The starting design is a 125-residue nanobody that lays its CDR2 along a strand of the target and rests its CDR3 against a neighbouring helical surface. The target is the GIY-YIG domain of the structure-specific endonuclease subunit SLX1 homolog from Drosophila sechellia. All structures and changes in binding described here are computed, and none is measured in the laboratory.

Target sequence: HFYGVYLLCSQSLDPRYRGKCYVGFTVNPKRRIRQHNLGCDFGGARKTSRKGPWLMVMIVHGFPNNTVALQFEWAWQQPSLSTRLKM

Starting nanobody, numbered sequentially rather than by an antibody scheme: DVQLVESGGGLVQPGGSLRLSCAASGRTFSTLNFGWFRQAPGKEREFVVAIFSNGIILDAVSLEGRFTISRDNAKNTVYLQINSLRPEDTAVYYCASAPNLDIISAVFPELWDYWGQGTLVTVSS

Backbone model:
């Protein structure tokens, strides 16, 4: 089973959004980036809607189950708690 | 100290496959994190993929899943399987290792403690 935690970066030409990042979880990275770039009406997320196009730049995987992956996603979204990301 | 020796580089045609090896010695292999980087002529060293001692993998998505890292604890060896090779994959490939490394920090070459001498992969154009 594939459990991936990924980082998106906005490639928007709008200065408000260019370079903005989003961390998410997926079992299907190709489908998920497509959803984000189509917007929330097509299965994307509200936080990424209309701030695209998005580029998925990194993905962390190999988690034993989705619970561990979701814990990693939460920790990545909280940089002040980054000690949870140390190996 | 850890010593890393890469092998398996060579000349390949586009669309081909190649497996690089990184033999490690000097510390308990299973406790180490490993990464692959590459450096094309005139460019900075670029992160490819990393595998951590707990089995977690960090991939650079721009490489489209064509690069697969694995480790064999019995042989103290890390592998890089490269599929669907393209001329832009031409580079010197370096194996790196570190006993302690944050997963997200693995993309930064300066945070890895040990490096091999590299192995050249050339993809004909």
């Amino acid at each position: 089973h594939f459990y991936g935690v990924y980082l998106l970066c906005s490639q928007s030409l709008d200065p408000r959004y260019r370079g903005k990042c989003y961390v998410g979880f997926t079992v299907n990275p190709k489908r998920r980036i497509r959803q984000h770039n189509l917007g929330c009406d097509f299965g994307g997320a509200r936080k990424t809607s209309r701030k695209g196009p998005w580029l998925m730049v990194m993905i962390v995987h190999g988690f034993p189950n989705n619970t561990v992956a979701l814990q990693f996603e939460w920790a990545w979204q909280q940089p002040s708690l980054s000690t949870r990301l140390k190996m | 100290d850890v010593q890393l020796v890469e092998s398996g580089g060579g000349l390949v045609q586009p669309g081909g496959s190649l497996r690089l090896s990184c033999a490690a010695s000097g510390r308990t292999f299973s406790t180490l994190n490993f990464g692959w980087f590459r450096q094309a002529p005139g460019k900075e060293r670029e992160f490819v993929v990393a595998i951590f001692s707990n089995g977690i993998i960090l991939d650079a998505v721009s490489l489209e899943g064509r690069f697969t890292i694995s480790r064999d604890n019995a042989k103290n060896t890390v592998y890089l399987q490269i599929n669907s090779l393209r001329p832009e994959d031409t580079a010197v490939y370096y194996c790196a290792s570190a006993p302690n490394l944050d997963i997200i920090s693995a993309v930064f070459p300066e945070l890895w403690d040990y490096w091999g001498q590299g192995t050249l992969v050339t993809v004909s154009s």

The backbones of binder Ile57, Asp59 and Val61 form hydrogen bonds with those of target His61, Ile59 and Val57, respectively, and Asp59 also hydrogen-bonds to His61. Alongside, binder Ile56 lies against target Phe63, binder Leu58 against target Met58, and the framework residue Val61 against target Met56 through Ile59. In CDR3, Ile103 meets target Val60 and Phe72, while Ile104 meets target Phe72, Trp76 and Leu85. Each step introduces substitutions into the best design so far, termed the template.

According to the structural model, the first step, F52L/N54D/I104V, greatly decreases binding to the target. Binder Phe52 and Asn54 have no stable target contacts beforehand, whereas Ile104 sits on a hydrophobic patch that the shorter valine may cover less well. The variant cannot be placed reliably on the target, and the loss cannot be assigned to one substitution.

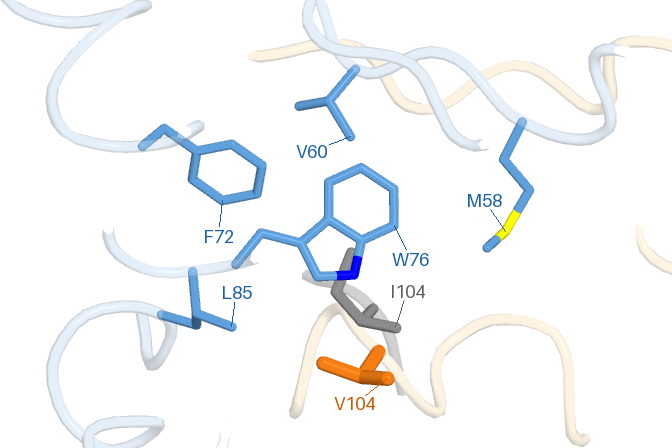
I104V overlaid on the earlier pose near target Phe72, Trp76 and Leu85, with the old side chain gray, the new one orange and target residues blue. Here and below, any dashes link polar atoms that lie close in one sampled model; the text counts only contacts that most of the models share.

If the binder takes on L58V/L101I, its engagement with the target will likely be preserved. Valine at binder position 58 keeps the contact with target Met58 and also meets Val60, suggesting that a smaller hydrophobic residue suffices. Position 101 in CDR3 makes no lasting contact as either residue. The starting design remains the template.

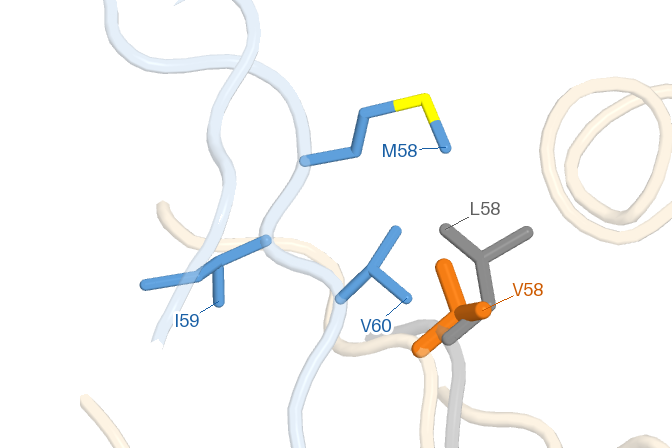
L58V beside target Met58, Ile59 and Val60.

For this binder, F52M/I103L is predicted to hinder binding. Leucine moves the branch point of the side chain that lay against target Val60 and Phe72, and methionine replaces an aromatic ring in CDR2. Either change of shape could matter, but there is no dependable bound arrangement to inspect.

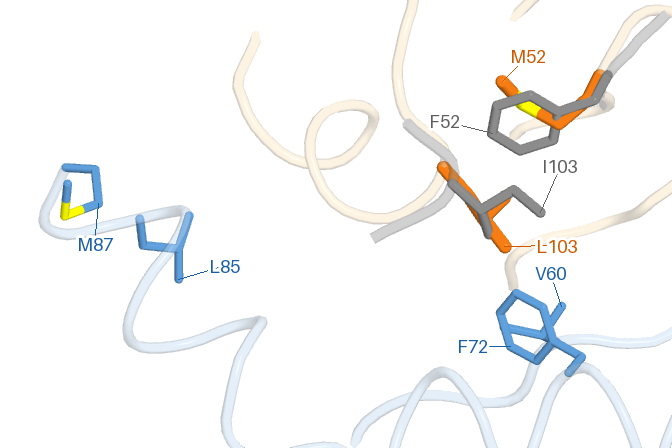
I103L and F52M with target Val60, Phe72, Leu85 and Met87.

Under I103Y/I104L, predicted affinity for the target goes down sharply. Both isoleucines facing the patch around target Phe72 are replaced, and the binder's placement becomes uncertain. The patch may prefer compact, β-branched side chains, although the two substitutions are not separated here.

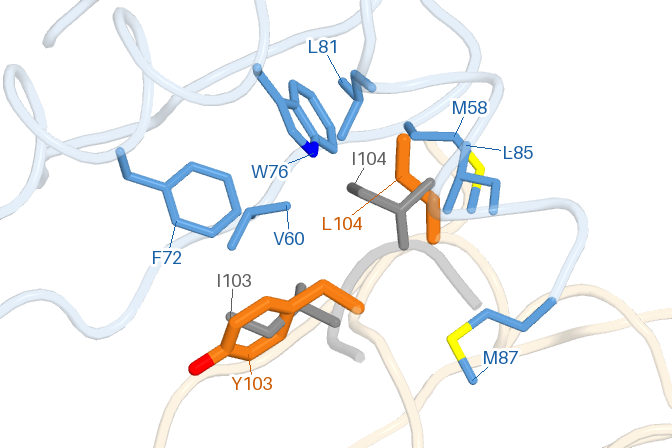
I103Y and I104L among target Val60, Phe72, Trp76 and Leu85.

Due to F52V, the modelled interaction is severely undermined. The contacts do not explain this, since binder Phe52 has no stable partner on the target and the variant has no reliable pose. The ring may instead support the conformation of the binding loops, which could also contribute to the losses in the variants carrying leucine or methionine there.

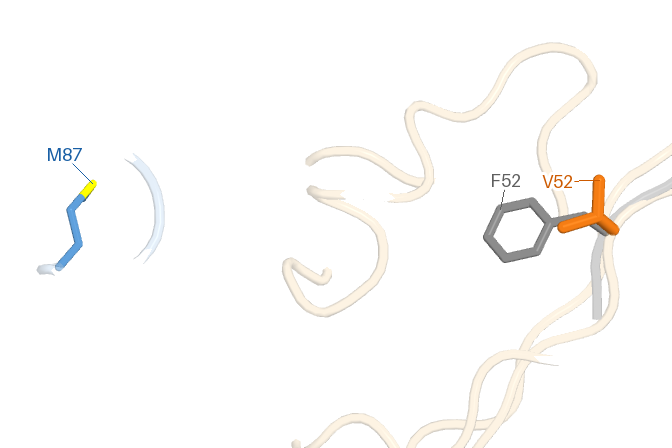
F52V near target Met87.

According to the structural model, G55Y/D102N increases binding, and this variant becomes the template. Binder Asp102 had no consistent contact, but Asn102 hydrogen-bonds to the backbone of target Ser82 and rests on Leu85. New backbone hydrogen bonds also join binder Leu101 to target Met87 and binder Ile103 to target Leu85. An amide can donate a hydrogen bond where a carboxylate cannot, which plausibly helps seat CDR3. In CDR2, Tyr55 only grazes target His61 and Gly62, as glycine did, and now Pro64 too. The contacts point toward Asn102, but neither substitution is tested alone.

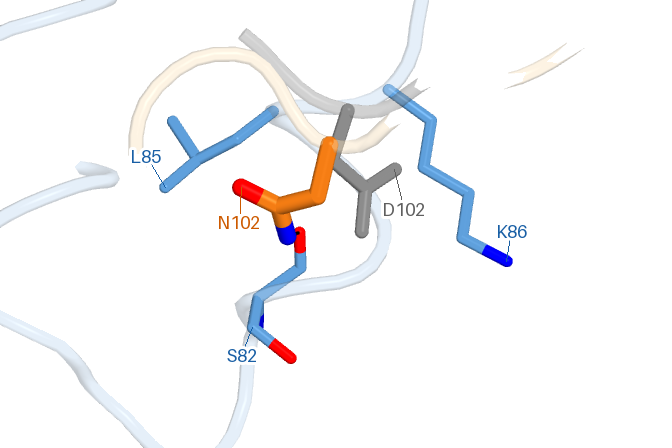
D102N with target Ser82, Leu85 and Lys86.

If the binder takes on L101V, its engagement will likely be maintained. Valine retains the hydrogen bond that leucine made to target Met87. Because that bond links the two backbones, it probably depends little on which aliphatic side chain is attached. The substitution is not carried forward.

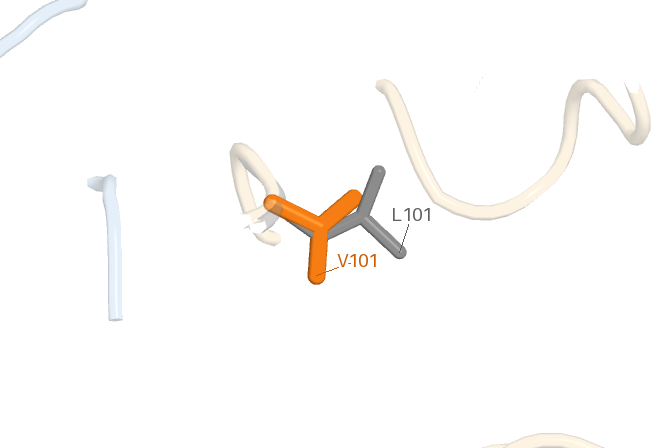
L101V, with no target residue close enough to be drawn.

For this binder, L58R/D59I/I103W is expected to hinder binding severely. Arginine brings a charge to where leucine lay on target Met58, isoleucine removes a polar side chain beside target His61, and tryptophan adds bulk against target Val60, Phe72 and Met87. Any of these could explain why no convincing complex emerges.

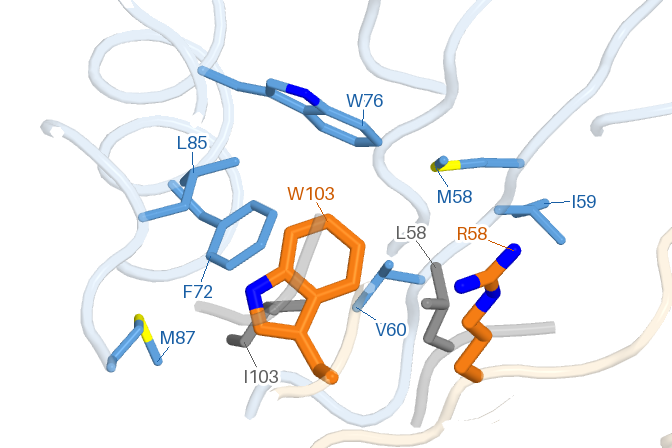
I103W and L58R with target Met58, Val60, Phe72 and Met87.

Under F52I/I57W/L101R, computed affinity falls steeply. In the template, binder Phe52 now rests on target Met87, while Ile57 and Leu101 pair with the target backbone at His61 and Met87. The variant has no trustworthy pose. Given the result for F52V, loss of the ring is a likely contributor, though the two larger replacements may add to the damage.

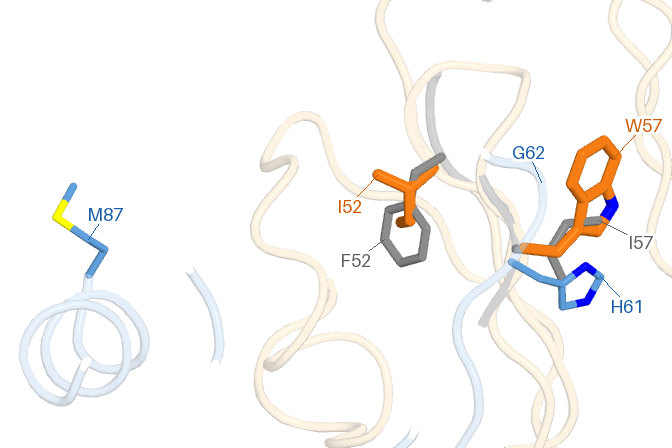
I57W and F52I with target His61, Gly62 and Met87.

Due to I56L, the predicted interaction is reinforced, and the variant becomes the template. Isoleucine lay only against target Phe63, whereas leucine also reaches Val60 and Gly62. Branching farther from the backbone appears to fit this surface better at the same volume. Elsewhere, binder Asn54 gains contact with target Met87 and binder Ile103 with target Leu85, although the hydrogen bond from binder Asn102 to target Ser82 is lost.

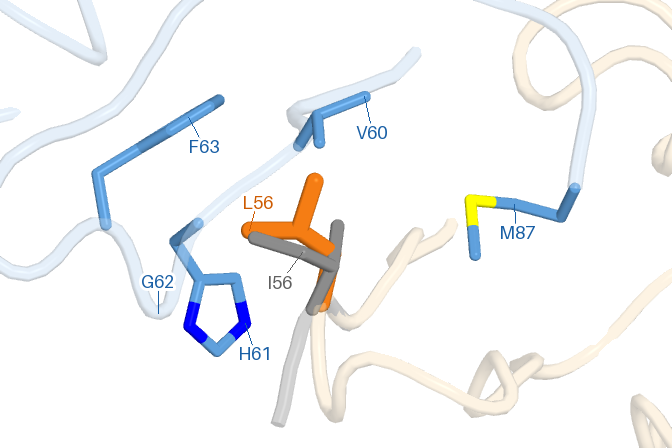
I56L against target Val60, Gly62 and Phe63.

According to the structural model, I57M/L101I/S105R increases binding, and all three substitutions enter the template. Their own contacts are unchanged: binder Met57 still pairs with and lies against target His61, Ile101 keeps the backbone bond to target Met87, and Arg105, like serine, has no stable partner. The gains appear nearby, as binder Leu56 reaches target Phe72, binder Asp59 settles against target His61, and binder Asn102 recovers its bond to target Ser82. This suggests a subtle reseating of the loops, whose source is not isolated.

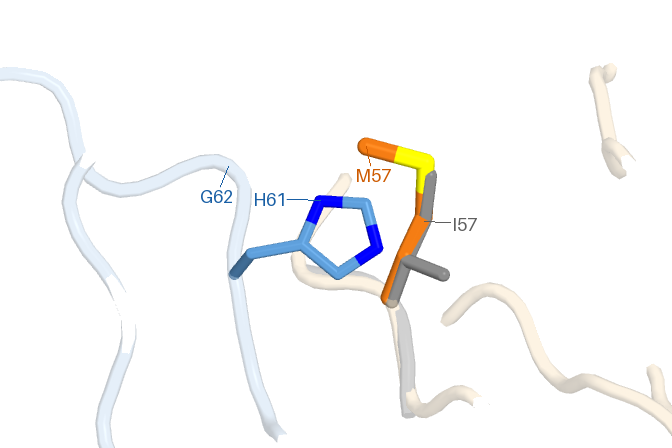
I57M beside target His61 and Gly62.

If the binder takes on L58D/N102L, its engagement will likely be greatly impaired. Binder Leu58 lies on target Met58 and Val60, where burying a carboxylate should be costly. Leucine at binder position 102, meanwhile, has no side-chain group able to bond to target Ser82. Both explanations are inferences, as the variant finds no well-defined position on the target.

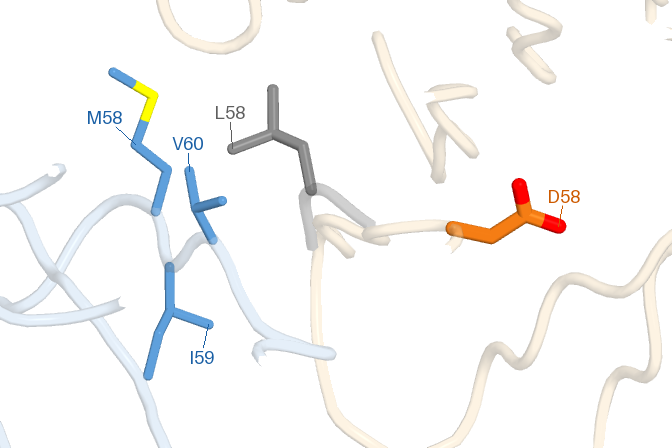
L58D overlaid on the earlier pose, with target Met58, Ile59 and Val60.

For this binder, D59T is predicted to hinder binding. Threonine preserves the backbone pairing with target Ile59 and the hydrogen bond to His61, but no longer packs against that histidine. The bond from binder Asn102 to target Ser82 also disappears. Aspartate's shape or charge therefore seems to offer something beyond hydrogen bonding.

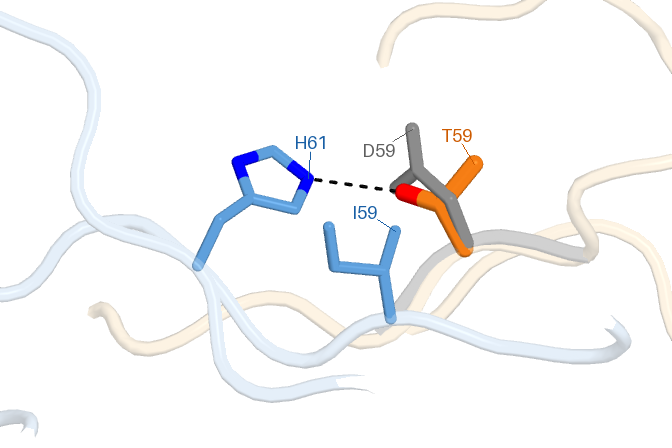
D59T with target Ile59 and His61.

Under F52Y, modelled affinity goes down. Tyrosine gives up the contact that phenylalanine made with target Met87, which also loses its contact with binder Asn54 and its backbone bond to binder Ile101. Binder Leu56 no longer reaches target Phe72. The added hydroxyl seems poorly accommodated, so an aromatic ring alone is apparently not enough.

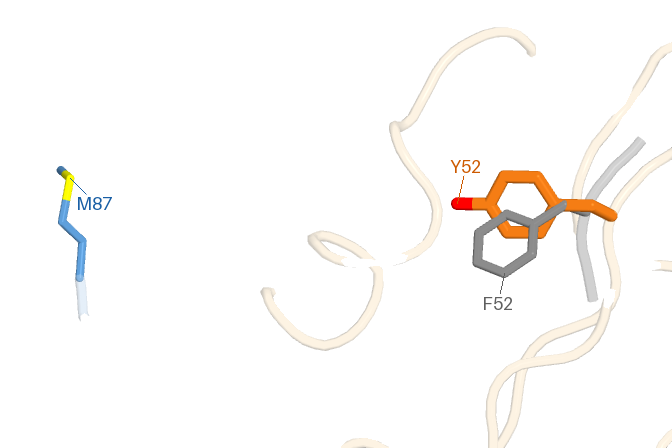
F52Y near target Met87.

With S53R/P99V, the computed interaction is essentially undisturbed. Binder Arg53 lies against target Met87, which serine only brushed, while position 99 skims the same residue as either proline or valine. The added contact brings no evident net benefit, and the template is retained.

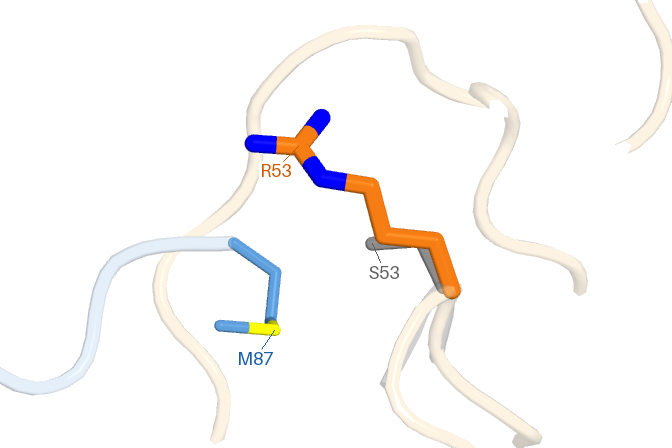
S53R beside target Met87.

According to the structural model, D59Q decreases binding. Glutamine reproduces aspartate's contacts with target Ile59 and His61, so these do not account for the decline. As threonine and glutamine are both neutral, a preference for a short, negatively charged side chain beside the histidine would fit both results.

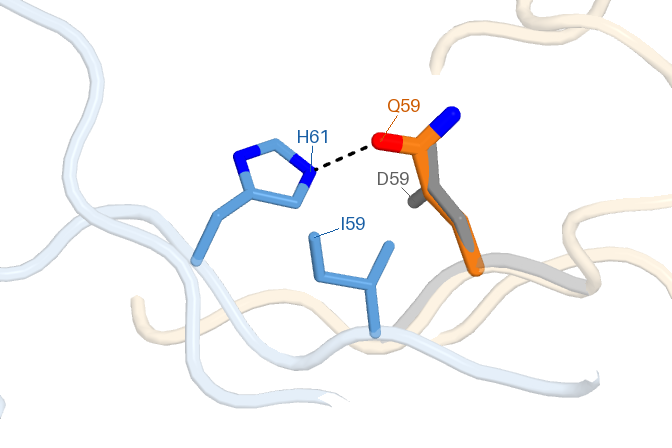
D59Q with target Ile59 and His61.

If the binder takes on L56M/L58V/N100F, its engagement will likely be strongly impaired. Binder Met56 retains target Phe63 but loses Val60, Gly62 and Phe72; binder Val58 retains target Met58 but loses Val60; and binder Phe100 lacks asparagine's light touch on target Met87. In CDR3, Asn102 and Ile103 also let go of target Ser82 and Met87, respectively, although Val107 gains target Met58. Since L58V was tolerated in an earlier background, the other substitutions are likelier causes, with the contacts pointing toward position 56.

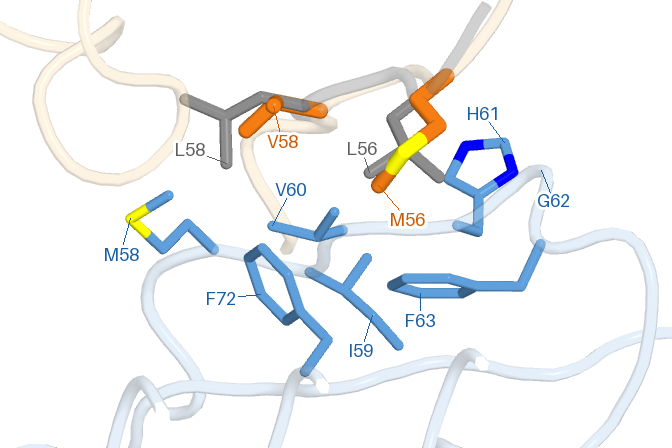
L56M and L58V with target Met58, Val60, Gly62, Phe63 and Phe72.

The best design overall carries G55Y/I56L/I57M/L101I/D102N/S105R. It has a confidently modelled interface and is predicted to bind far better than the starting nanobody.

Its sequence is: DVQLVESGGGLVQPGGSLRLSCAASGRTFSTLNFGWFRQAPGKEREFVVAIFSNYLMLDAVSLEGRFTISRDNAKNTVYLQINSLRPEDTAVYYCASAPNINIIRAVFPELWDYWGQGTLVTVSS

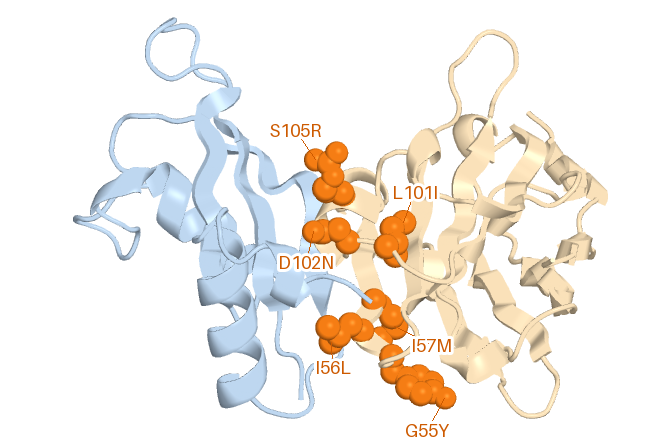
The final complex, with the target pale blue, the binder pale orange and side chains that differ from the start shown as orange spheres.

The predictions favor a binder that pairs with two stretches of target backbone and covers the hydrophobic surface beside them. Binder positions 57, 59 and 61 pair with the target strand from Val57 to His61, and positions 101 and 103 with target Met87 and Leu85. For packing, the preferred binder residues are leucine at 56, leucine at 58 (with valine tolerated in one background), and the original isoleucines at 103 and 104, facing target Val60, Phe72, Trp76 and Leu85. The favored polar residues are aspartate at 59, beside target His61, and probably asparagine at 102, beside target Ser82. Binder position 52 does best with phenylalanine, whereas 101 accepts leucine, isoleucine or valine.

Single substitutions argue most directly against replacing binder Phe52 or Asp59, even with side chains that look similar or preserve the contacts. Combined substitutions suggest, less certainly, avoiding charge at binder position 58, large aromatic residues at 103, methionine at 56 and a nonpolar residue at 102.